A nanobody against an Encephalitozoon leucine-rich repeat protein

The chemical problem at this site is how to cover exposed aromatic and aliphatic side chains while satisfying the charged groups around them, which are costly to take out of water. The target is a leucine-rich repeat domain-containing protein from Encephalitozoon, and the binder is a nanobody. All structures and binding effects here come from calculation rather than experiment.

Target sequence: MRLGTGVIGAMWIIDTVFSLRGREKYVCLNYSGRRERNVPREVFESIMRGEKIIELDISRNNIDRLPPYFEKLSFVKVLDASNNELKYISDSILGLASLEKLNLNNNNLLYLPKEITLLEHLEELSVRNNQLRMLPEEIHNMDSLVRLDLGNNELAALPFGIGALDNLRILNLEGNLFNTLPLILGYLENLEKIIFTKNKRLRKIPRKLIEILADSKSLVLLDLRGNNRLREESSGDNVGWKELKNILGNKVKLSQEEEN

Starting nanobody: QVQLQESGGGLVQPGGSLRLSCAASGFTLSKYFISWVRQAPEKGLEWVSTIKGKGGRTYYKDSVKGRFTVSRDNAKNTLYLQMNSLKPEDAAQYYCARPGSEAEDPEDGNFDLRGQGTQVTVSS

Backbone model:
């Protein structure tokens, strides 16, 4: 049994004084661009000092995993872990209970774990330039999400759960593998901007979707530039780019009209 | 277990009313899009209506608009279809169904979960 009374006595008085004062020390930590293979030890040391990390920037390093002590980062509102070598996101992400903005751009992610959908306050999620092929169906849990950037991934479909994101205003799906503009986008009632540029396989634009978007009171932009396989003429249940322009007017952006 | 169970079917006269129930267990109904579909003898599944997850906005096939109303009781984890002014062409086995991962829209017949159904019969 360890009884460090001398050490505990001095540290106990100090801890009691800080506890009774109710003052909090908030910090913003920036360790971007350090070429570190691990999250810098200073993050762990800040936690041990009782500091409340509000913003953490560990971007532009060689980090391949987030350590288990990330579960203790309960005050972090902004995490930038972009430009690293992450292949997965561990369950420790659940500990970031206050997280509002998460940047995972330019990593090696193959999927997003369903646990990320339990971040109740998350307003901005960016996972651009990864290798995502699908999203978790549980994305319907992300009630606070306002901006979602999934550009330059390998997505060919969206889960139905995304249609329940009533606060979503900006959805970026640039540079993915969609053959069809997804109908579920019509169920995003407050969506303002749909970035769908450079989906080189895109051929089908459902008439039903465009009719819904034409009646939208929130939509200001459907960006379809760089989709060179879009047909000029409508066919059956799908609209061509000329009819699309007639229906949506200035809300739609098309490379075909710029080249004419 | 993840399950949907329909009830409330029966025999009615033309112009009559029925209220169908769909009880969900093993998952939270209000987080998902849920559709009512129906199947008459020797016919395929026909989409009837859908309720959106969360906000509960409802969508209807044109032939039932104004006659059918979908609603949801989140506390009971139960979905309802109120059917008024019933017509002989409404007679069918009615199912509640959850769209699967391969579905392109809620009217699509690609459902990953549905109940056993409940029979609605309309006769004069």
């Amino acid at each position: 049994m360890r009884l460090g009374t001398g050490v505990i006595g001095a540290m106990w008085i100090i801890d009691t004084v800080f506890s009774l004062r109710g003052r909090e020390k908030y910090v913003c930590l920036n360790y971007s661009g350090r070429r570190e293979r691990n999250v810098p030890r200073e993050v762990f040391e800040s936690i041990m000092r009782g500091e409340k990390i509000i913003e953490l920037d560990i971007s532009r390093n060689n980090i391949d995993r987030l350590p288990p002590y990330f579960e203790k980062l309960s005050f972090v509102k902004v995490l930038d872990a972009s430009n690293n070598e992450l292949k997965y996101i561990s369950d420790s992400i659940l500990g970031l209970a206050s997280l509002e903005k998460l940047n995972l751009n330019n990593n090696n992610l193959l999927y997003l774990p369903k646990e990320i959908t339990l971040l109740e306050h998350l307003e901005e999620l960016s996972v651009r330039n990864n290798q995502l092929r699908m999203l978790p169906e549980e994305i319907h849990n992300m009630d606070s999400l306002v901006r979602l950037d999934l550009g330059n991934n390998e997505l060919a479909a969206l889960p139905f759960g995304i249609g329940a994101l009533d606060n979503l205003r900006i959805l970026n799906l640039e540079g993915n593998l969609f053959n069809t503009l997804p109908l579920i986008l019509g169920y995003l009632e407050n969506l303002e901007k749909i970035i769908f540029t450079k989906n080189k396989r895109l051929r089908k634009i459902p008439r039903k979707l465009i009719e819904i978007l034409a009646d939208s009171k929130s939509l200001v932009l459907l960006d379809l530039r760089g989709n060179n396989r879009l047909r000029e003429e409508s066919s059956g249940d799908n609209v061509g780019w000329k009819e699309l322009k007639n229906i949506l007017g200035n809300k739609v952006k098309l490379s075909q009209e710029e080249e004419n | 277990q993840v399950q949907l169970q329909e009830s409330g079917g029966g025999l009615v006269q033309p112009g009559g009313s029925l209220r169908l129930s769909c009880a969900a267990s093993g998952f939270t109904l209000s987080k998902y899009f849920i559709s009512w579909v129906r199947q008459a003898p020797e016919k395929g599944l026909e989409w009837v209506s859908t309720i959106k997850g969360k906000g509960g906005r409802t969508y209807y096939k044109d032939s039932v608009k104004g006659r059918f109303t979908v609603s949801r009781d989140n506390a009971k984890n139960t979905l309802y279809l109120q059917m008024n002014s019933l017509k002989p062409e409404d007679a069918a086995q009615y199912y509640c169904a959850r769209p699967g991962s391969e579905a392109e829209d809620p009217e699509d017949g690609n459902f990953d979960l549905r109940g056993q159904g409940t029979q609605v019969t309309v006769s004069s």

Numbering runs sequentially along each chain, without an antibody scheme. The nanobody ends at 124, so every higher number belongs to the target.

The target presents Phe160, Gly163, Leu183 and Tyr187 on helices, along with His140 and Lys208, while its loops carry the acids Glu137, Asp143, Asp166 and Glu189. The starting nanobody meets the nonpolar patch with residues from all three CDRs and pairs its CDR2 lysines with several of the acids. It is the first baseline, and each mutant is made from, and compared with, the best design so far.

The first mutant, p.Pro106Val in CDR3, is predicted to diminish binding. The proline rests against the target's Phe160 and Tyr187, but with valine the complex cannot be modelled reliably, so there are no new contacts to interpret. In this sequence the loop may depend on proline's rigidity or on the packing of its ring. The baseline is unchanged.

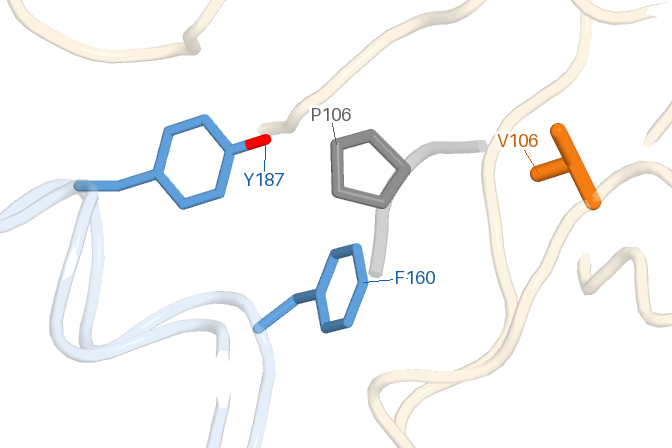
The p.Pro106Val mutant laid onto the earlier pose, with the old side chain gray, the new one orange, and target Phe160 and Tyr187 blue. In every panel, a dashed line is a polar contact in that particular model; the discussion ignores those that don't recur across predictions.

In CDR1, p.Phe33Ile is predicted to diminish binding sharply. Phe33 lies across target Phe160, Gly163 and Tyr187, whereas the isoleucine mutant has no dependable placement. A glycine leaves the face of a helix open to a flat ring, and a shorter, branched side chain probably covers it poorly. Phenylalanine stays.

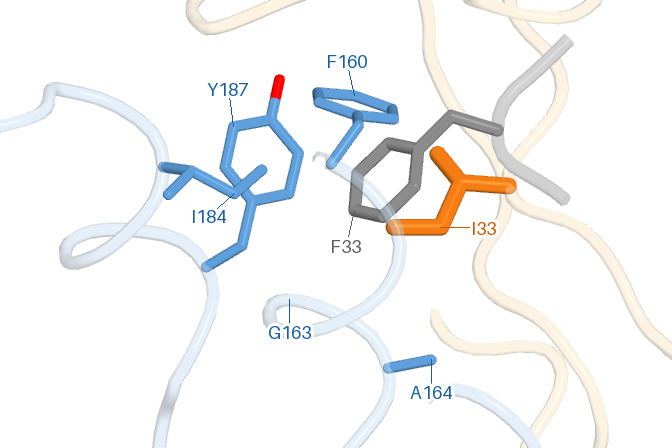
The p.Phe33Ile change beside target Phe160, Gly163, Ala164, Ile184 and Tyr187.

With p.Ser101Glu in CDR3, predicted binding is essentially unchanged. The serine has no persistent partner, while the glutamate reaches target Glu137 and so brings like charges together. The added contact and the repulsion may roughly cancel, and the change is not adopted.

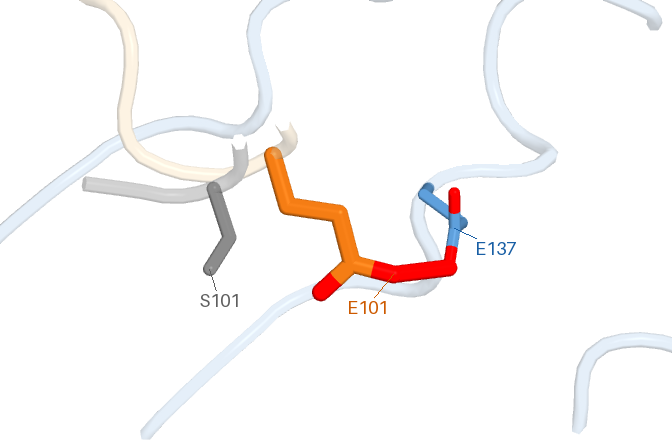
The p.Ser101Glu change with target Glu137.

The CDR2 change p.Tyr59Val is predicted to diminish binding. Tyr59 sits against the target's Tyr187, and with valine the binding arrangement becomes uncertain. A likely cause is the loss of a broad aromatic surface opposite the target's ring, so the baseline keeps its tyrosine.

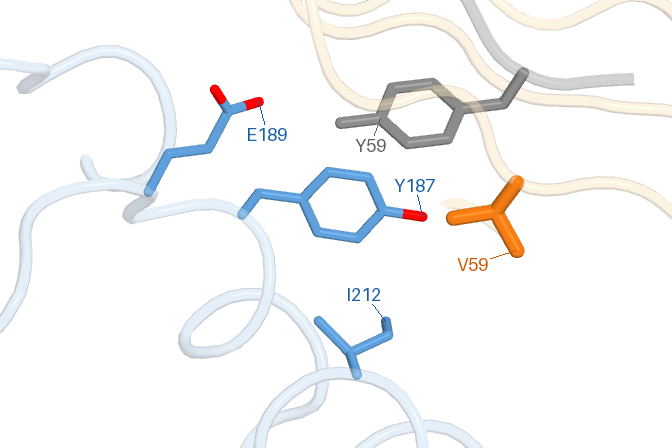
The p.Tyr59Val change with target Tyr187, Glu189 and Ile212.

Back in CDR3, p.Gly100Ser is predicted to boost binding. Glycine makes no lasting contact and serine only grazes target Phe160, but the neighbouring Ser101 gains a hydrogen bond from its backbone to that of Phe160. Serine is less flexible than glycine, so it may favor a loop shape that lines up the main chains. This mutant becomes the baseline.

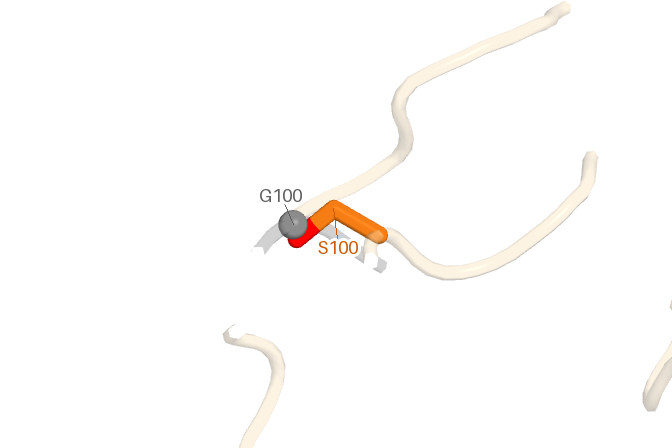
The p.Gly100Ser change, with no target residue near enough to draw.

The next mutant, p.Gly55Ser in CDR2, is predicted to boost binding further. The backbone hydrogen bond from position 55 to target Asp166 survives, and the serine adds a hydrogen bond to Glu189. A small hydroxyl suits this acidic edge, since it can donate to a carboxylate while taking little room. Ser55 is carried forward with Ser100.

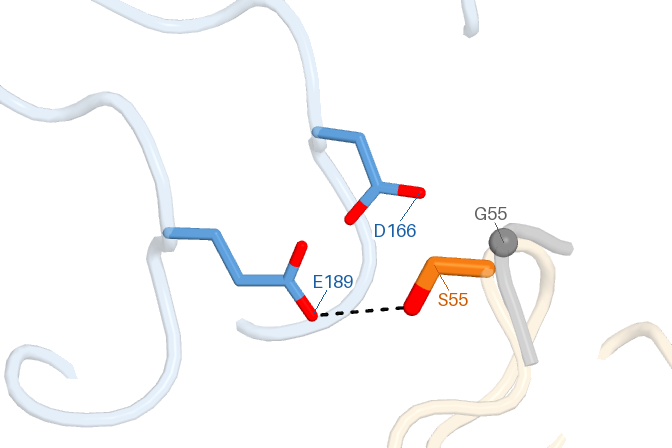
The p.Gly55Ser change beside target Asp166 and Glu189.

On this baseline, p.Tyr59Leu is predicted to diminish binding. Leucine still touches target Tyr187, and elsewhere the nanobody's Tyr32 gains a hydrogen bond to His140 and its Arg57 a salt bridge to Glu189. The contacts alone therefore do not explain the loss. Taken with the valine result, it suggests that aliphatic side chains are poor substitutes for the ring, and Tyr59 remains.

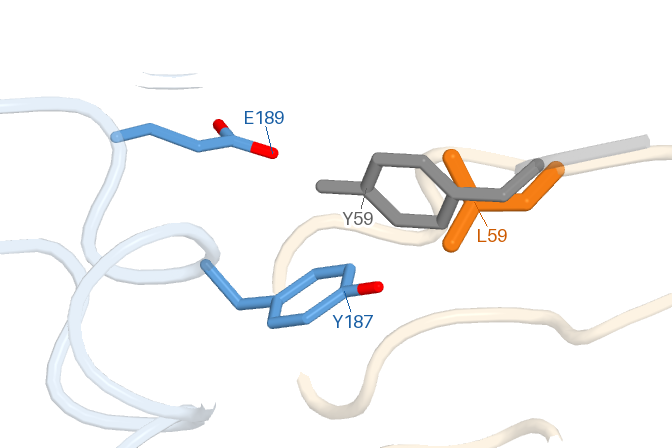
The p.Tyr59Leu change with target Tyr187 and Glu189.

Further along CDR3, p.Gly109Leu is predicted to boost binding. Neither residue makes sustained contact with the target, and the nanobody's Phe33 actually loses its contact with Tyr187. An effect on the loop's own conformation is possible, but the interface offers no clear explanation. Leu109 joins the baseline.

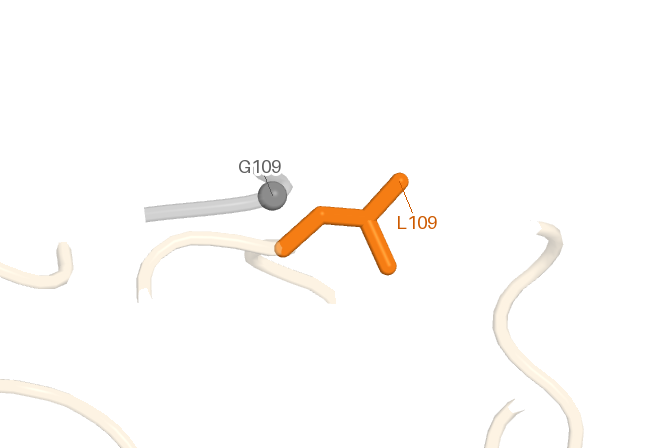
The p.Gly109Leu change, with no target residue within drawing range.

Adding a hydroxyl through p.Phe33Tyr is predicted to diminish binding. The ring still covers target Phe160, Gly163 and Ala164 and now also hydrogen bonds to the Gly163 backbone, while the nanobody's Lys54 loses its bond to the His140 backbone. The new bond may not repay that loss and the cost of stripping water from the hydroxyl. The change is dropped.

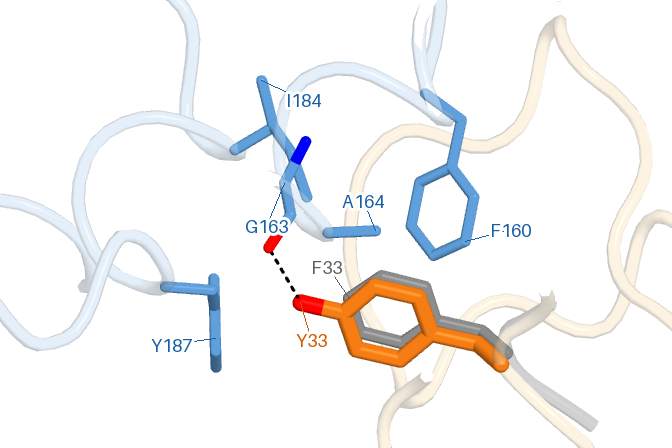
The p.Phe33Tyr change among target Phe160, Gly163, Ala164, Ile184 and Tyr187.

The CDR3 mutant p.Asp105Leu is predicted to diminish binding greatly. Aspartate lies against target Leu183 and forms a salt bridge with Lys208. Leucine touches Leu183, Tyr187 and Lys208 but cannot pair with the charge. Although Phe33 regains Tyr187, Ser101 loses its backbone bond to Phe160, and Lys54 loses its bond to His140 and its packing against Asp143. The aspartate, which is retained, seems to help position the wider interface.

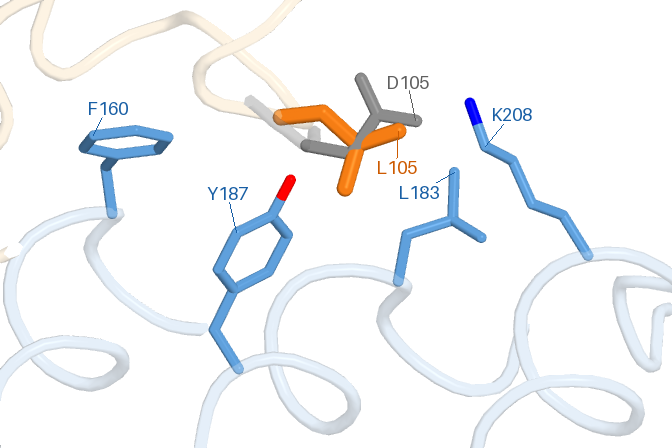
The p.Asp105Leu change with target Phe160, Leu183, Tyr187 and Lys208.

Nearby, p.Ala103Tyr is predicted to diminish binding severely. Alanine fits against target Phe160, whereas tyrosine gives up that contact and merely brushes Leu158. Other loops adjust: Phe33 trades Ala164 for Ile184 and Tyr187, Lys31 gains a backbone bond to His140, Lys54 stops packing against Asp143, and Ser55 loses its backbone bond to Asp166. The ring is probably too large for alanine's place, and the baseline stands.

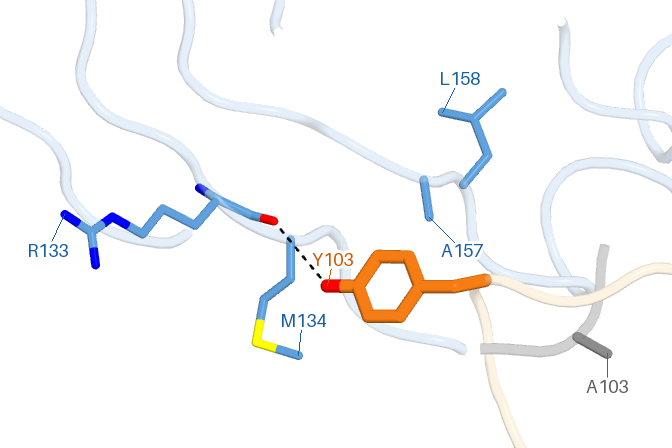
The p.Ala103Tyr change, with the old binder laid onto the new pose, near target Arg133, Met134, Ala157 and Leu158.

The change p.Ser100Lys is predicted to diminish binding. Like serine, lysine only skims target Phe160. Phe33 recovers its contact with Tyr187, but Ser101 loses a hydrogen bond it makes to Glu137 in the baseline. The long side chain finds no salt bridge and may unsettle its neighbour, so Ser100 is kept.

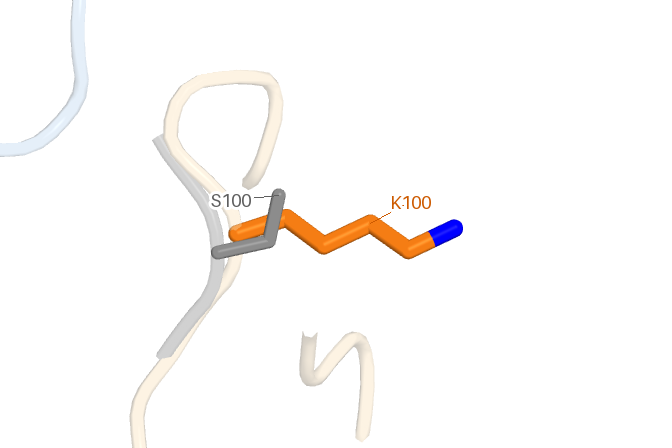
The p.Ser100Lys change, with no target residue close enough to show.

Made again on the present baseline, p.Pro106Val is predicted to boost binding. Valine keeps proline's contact with target Tyr187 and lets go of Phe160, while the adjacent Asp105 gains a hydrogen bond to Tyr187 and packs against Lys208. The same change was unfavorable before Ser55, Ser100 and Leu109 were present. Perhaps the loop no longer needs proline's restraint, though no mutant shows which earlier change makes the difference. Val106 enters the baseline.

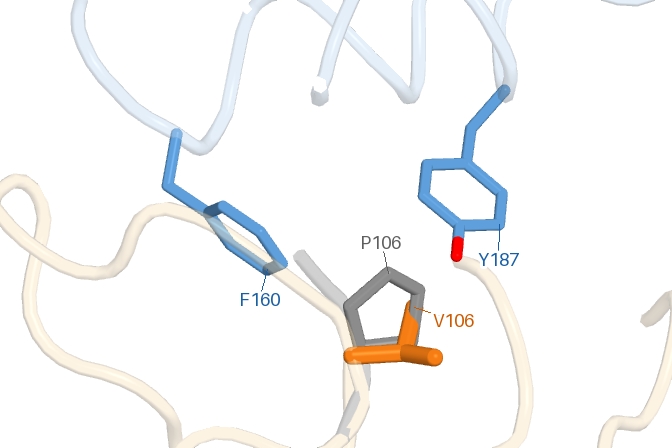
The p.Pro106Val change beside target Phe160 and Tyr187.

The mutant p.Ala103Trp is predicted to diminish binding strongly. Tryptophan contacts target Phe160 just as alanine does, so the contacts do not account for the drop. With tyrosine also faring badly here, the simplest inference is that this part of CDR3 accommodates bulk poorly. Alanine stays.

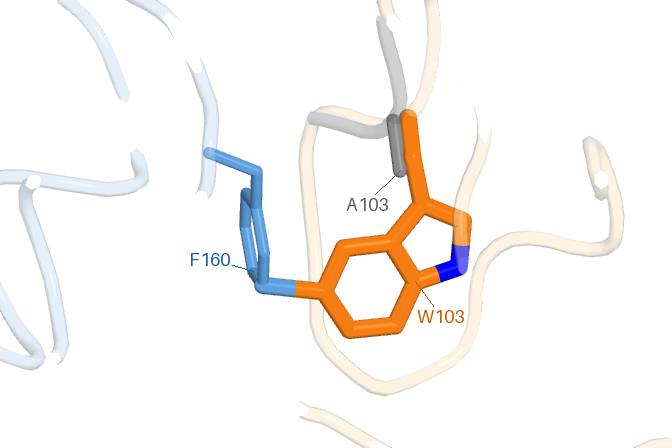
The p.Ala103Trp change with target Phe160.

In CDR2, p.Lys52Leu is predicted to diminish binding. Lysine forms salt bridges with target Asp166 and Glu189, hydrogen bonds to the backbones of Gly163 and Tyr187, and lies against Ala164 and Glu189. Leucine offers only packing against Tyr187, and Lys31 and Lys54 lose their packing against His140 and Asp143, respectively. This cluster of carboxylates and carbonyls appears to call for a charged donor, and Lys52 is retained.

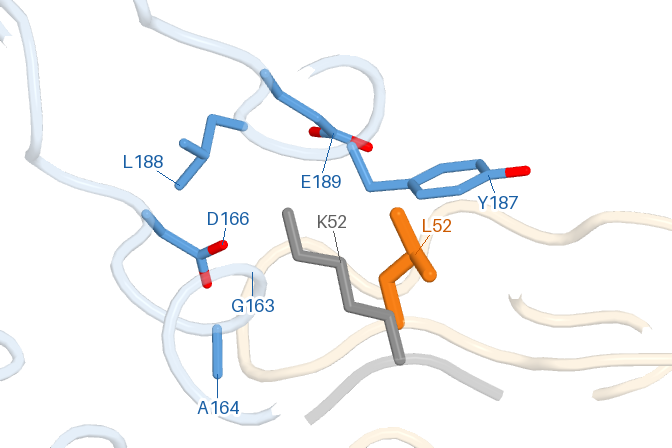
The p.Lys52Leu change among target Gly163, Ala164, Asp166, Tyr187, Leu188 and Glu189.

In CDR3, p.Ser100Tyr is predicted to diminish binding by a wide margin. Where serine grazes target Phe160, tyrosine makes glancing contact with Met134, Glu137, Pro159 and Phe160, and the nanobody shifts on the target. Lys31 gains a backbone bond to His140, but Tyr32 loses its hydrogen bond there, and Lys52 and Lys54 stop packing against Glu189 and Asp143, respectively. As with lysine, a large residue seems to disturb more than it contributes, so serine remains.

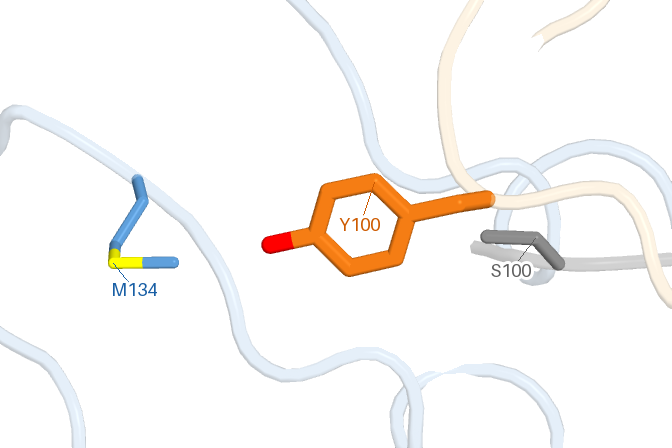
The p.Ser100Tyr change with target Met134.

The CDR1 change p.Phe33Ser is predicted to diminish binding steeply. Serine touches target Phe160 but no longer covers Gly163 and Ala164. In CDR3, Glu104 gains a backbone bond with Ile184 and Asp105 packs against Tyr187, yet His140 loses Lys31's packing and Tyr32's hydrogen bond, and Lys52 no longer packs against Glu189. Together with the isoleucine and tyrosine results, this points to a preference for a plain nonpolar ring. The change is not kept.

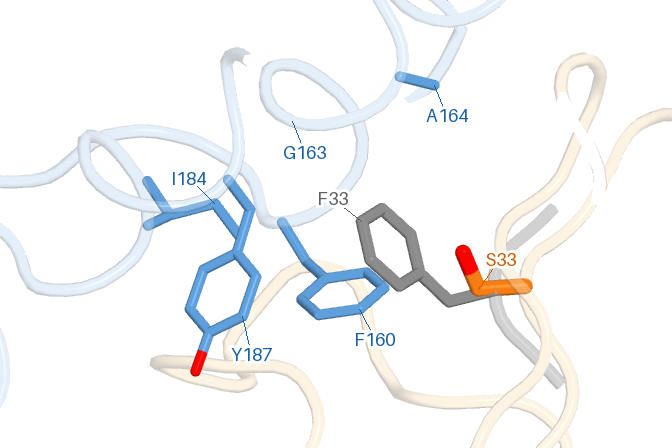
The p.Phe33Ser change with target Phe160, Gly163, Ala164, Ile184 and Tyr187.

The best design overall carries p.Gly55Ser, p.Gly100Ser, p.Pro106Val and p.Gly109Leu. Together they are predicted to boost binding greatly over the start, and the interface is modelled with confidence.

Final nanobody: QVQLQESGGGLVQPGGSLRLSCAASGFTLSKYFISWVRQAPEKGLEWVSTIKGKSGRTYYKDSVKGRFTVSRDNAKNTLYLQMNSLKPEDAAQYYCARPSSEAEDVEDLNFDLRGQGTQVTVSS

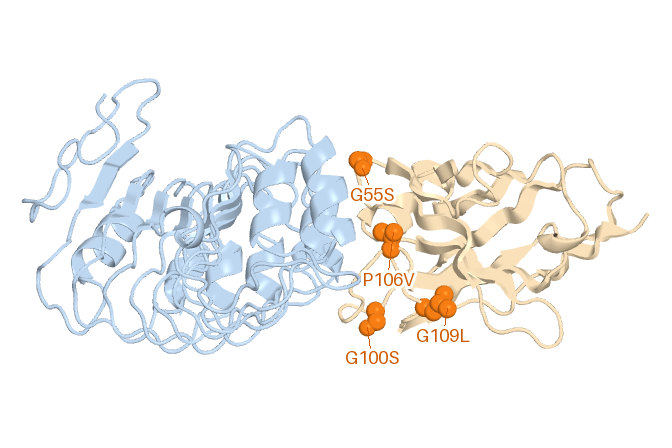
The whole final complex, with the target pale blue, the nanobody pale orange, and side chains that differ from the start as orange spheres.

The predictions favor a binder that fits the nonpolar patch closely and answers the charges around it. On the patch, that means phenylalanine at binder position 33 over target Phe160, Gly163 and Ala164, tyrosine at 59 against Tyr187, and the compact Pro99 and Ala103 against Phe160. At the acidic edge, they favor Lys52 pairing with Asp166 and Glu189, supported by a small donor at 55. Near target Lys208, they favor the carboxylate of Asp105. The modelled interface also has Glu107 pairing with Lys208, Lys54 with Asp143, and Lys31 and Tyr32 against His140, although no mutant tests those positions.

Within CDR3, the predictions also favor serine at 100 and leucine at 109, probably for their effects on loop shape, and valine at 106 once the other changes are in place. They argue against large side chains at 100 and 103, aliphatic replacements for the rings at 33 and 59, a hydroxyl at 33, and leucine in place of the charges at 52 and 105. Added hydrophobic bulk at the interface is not expected to help where it displaces polar contacts.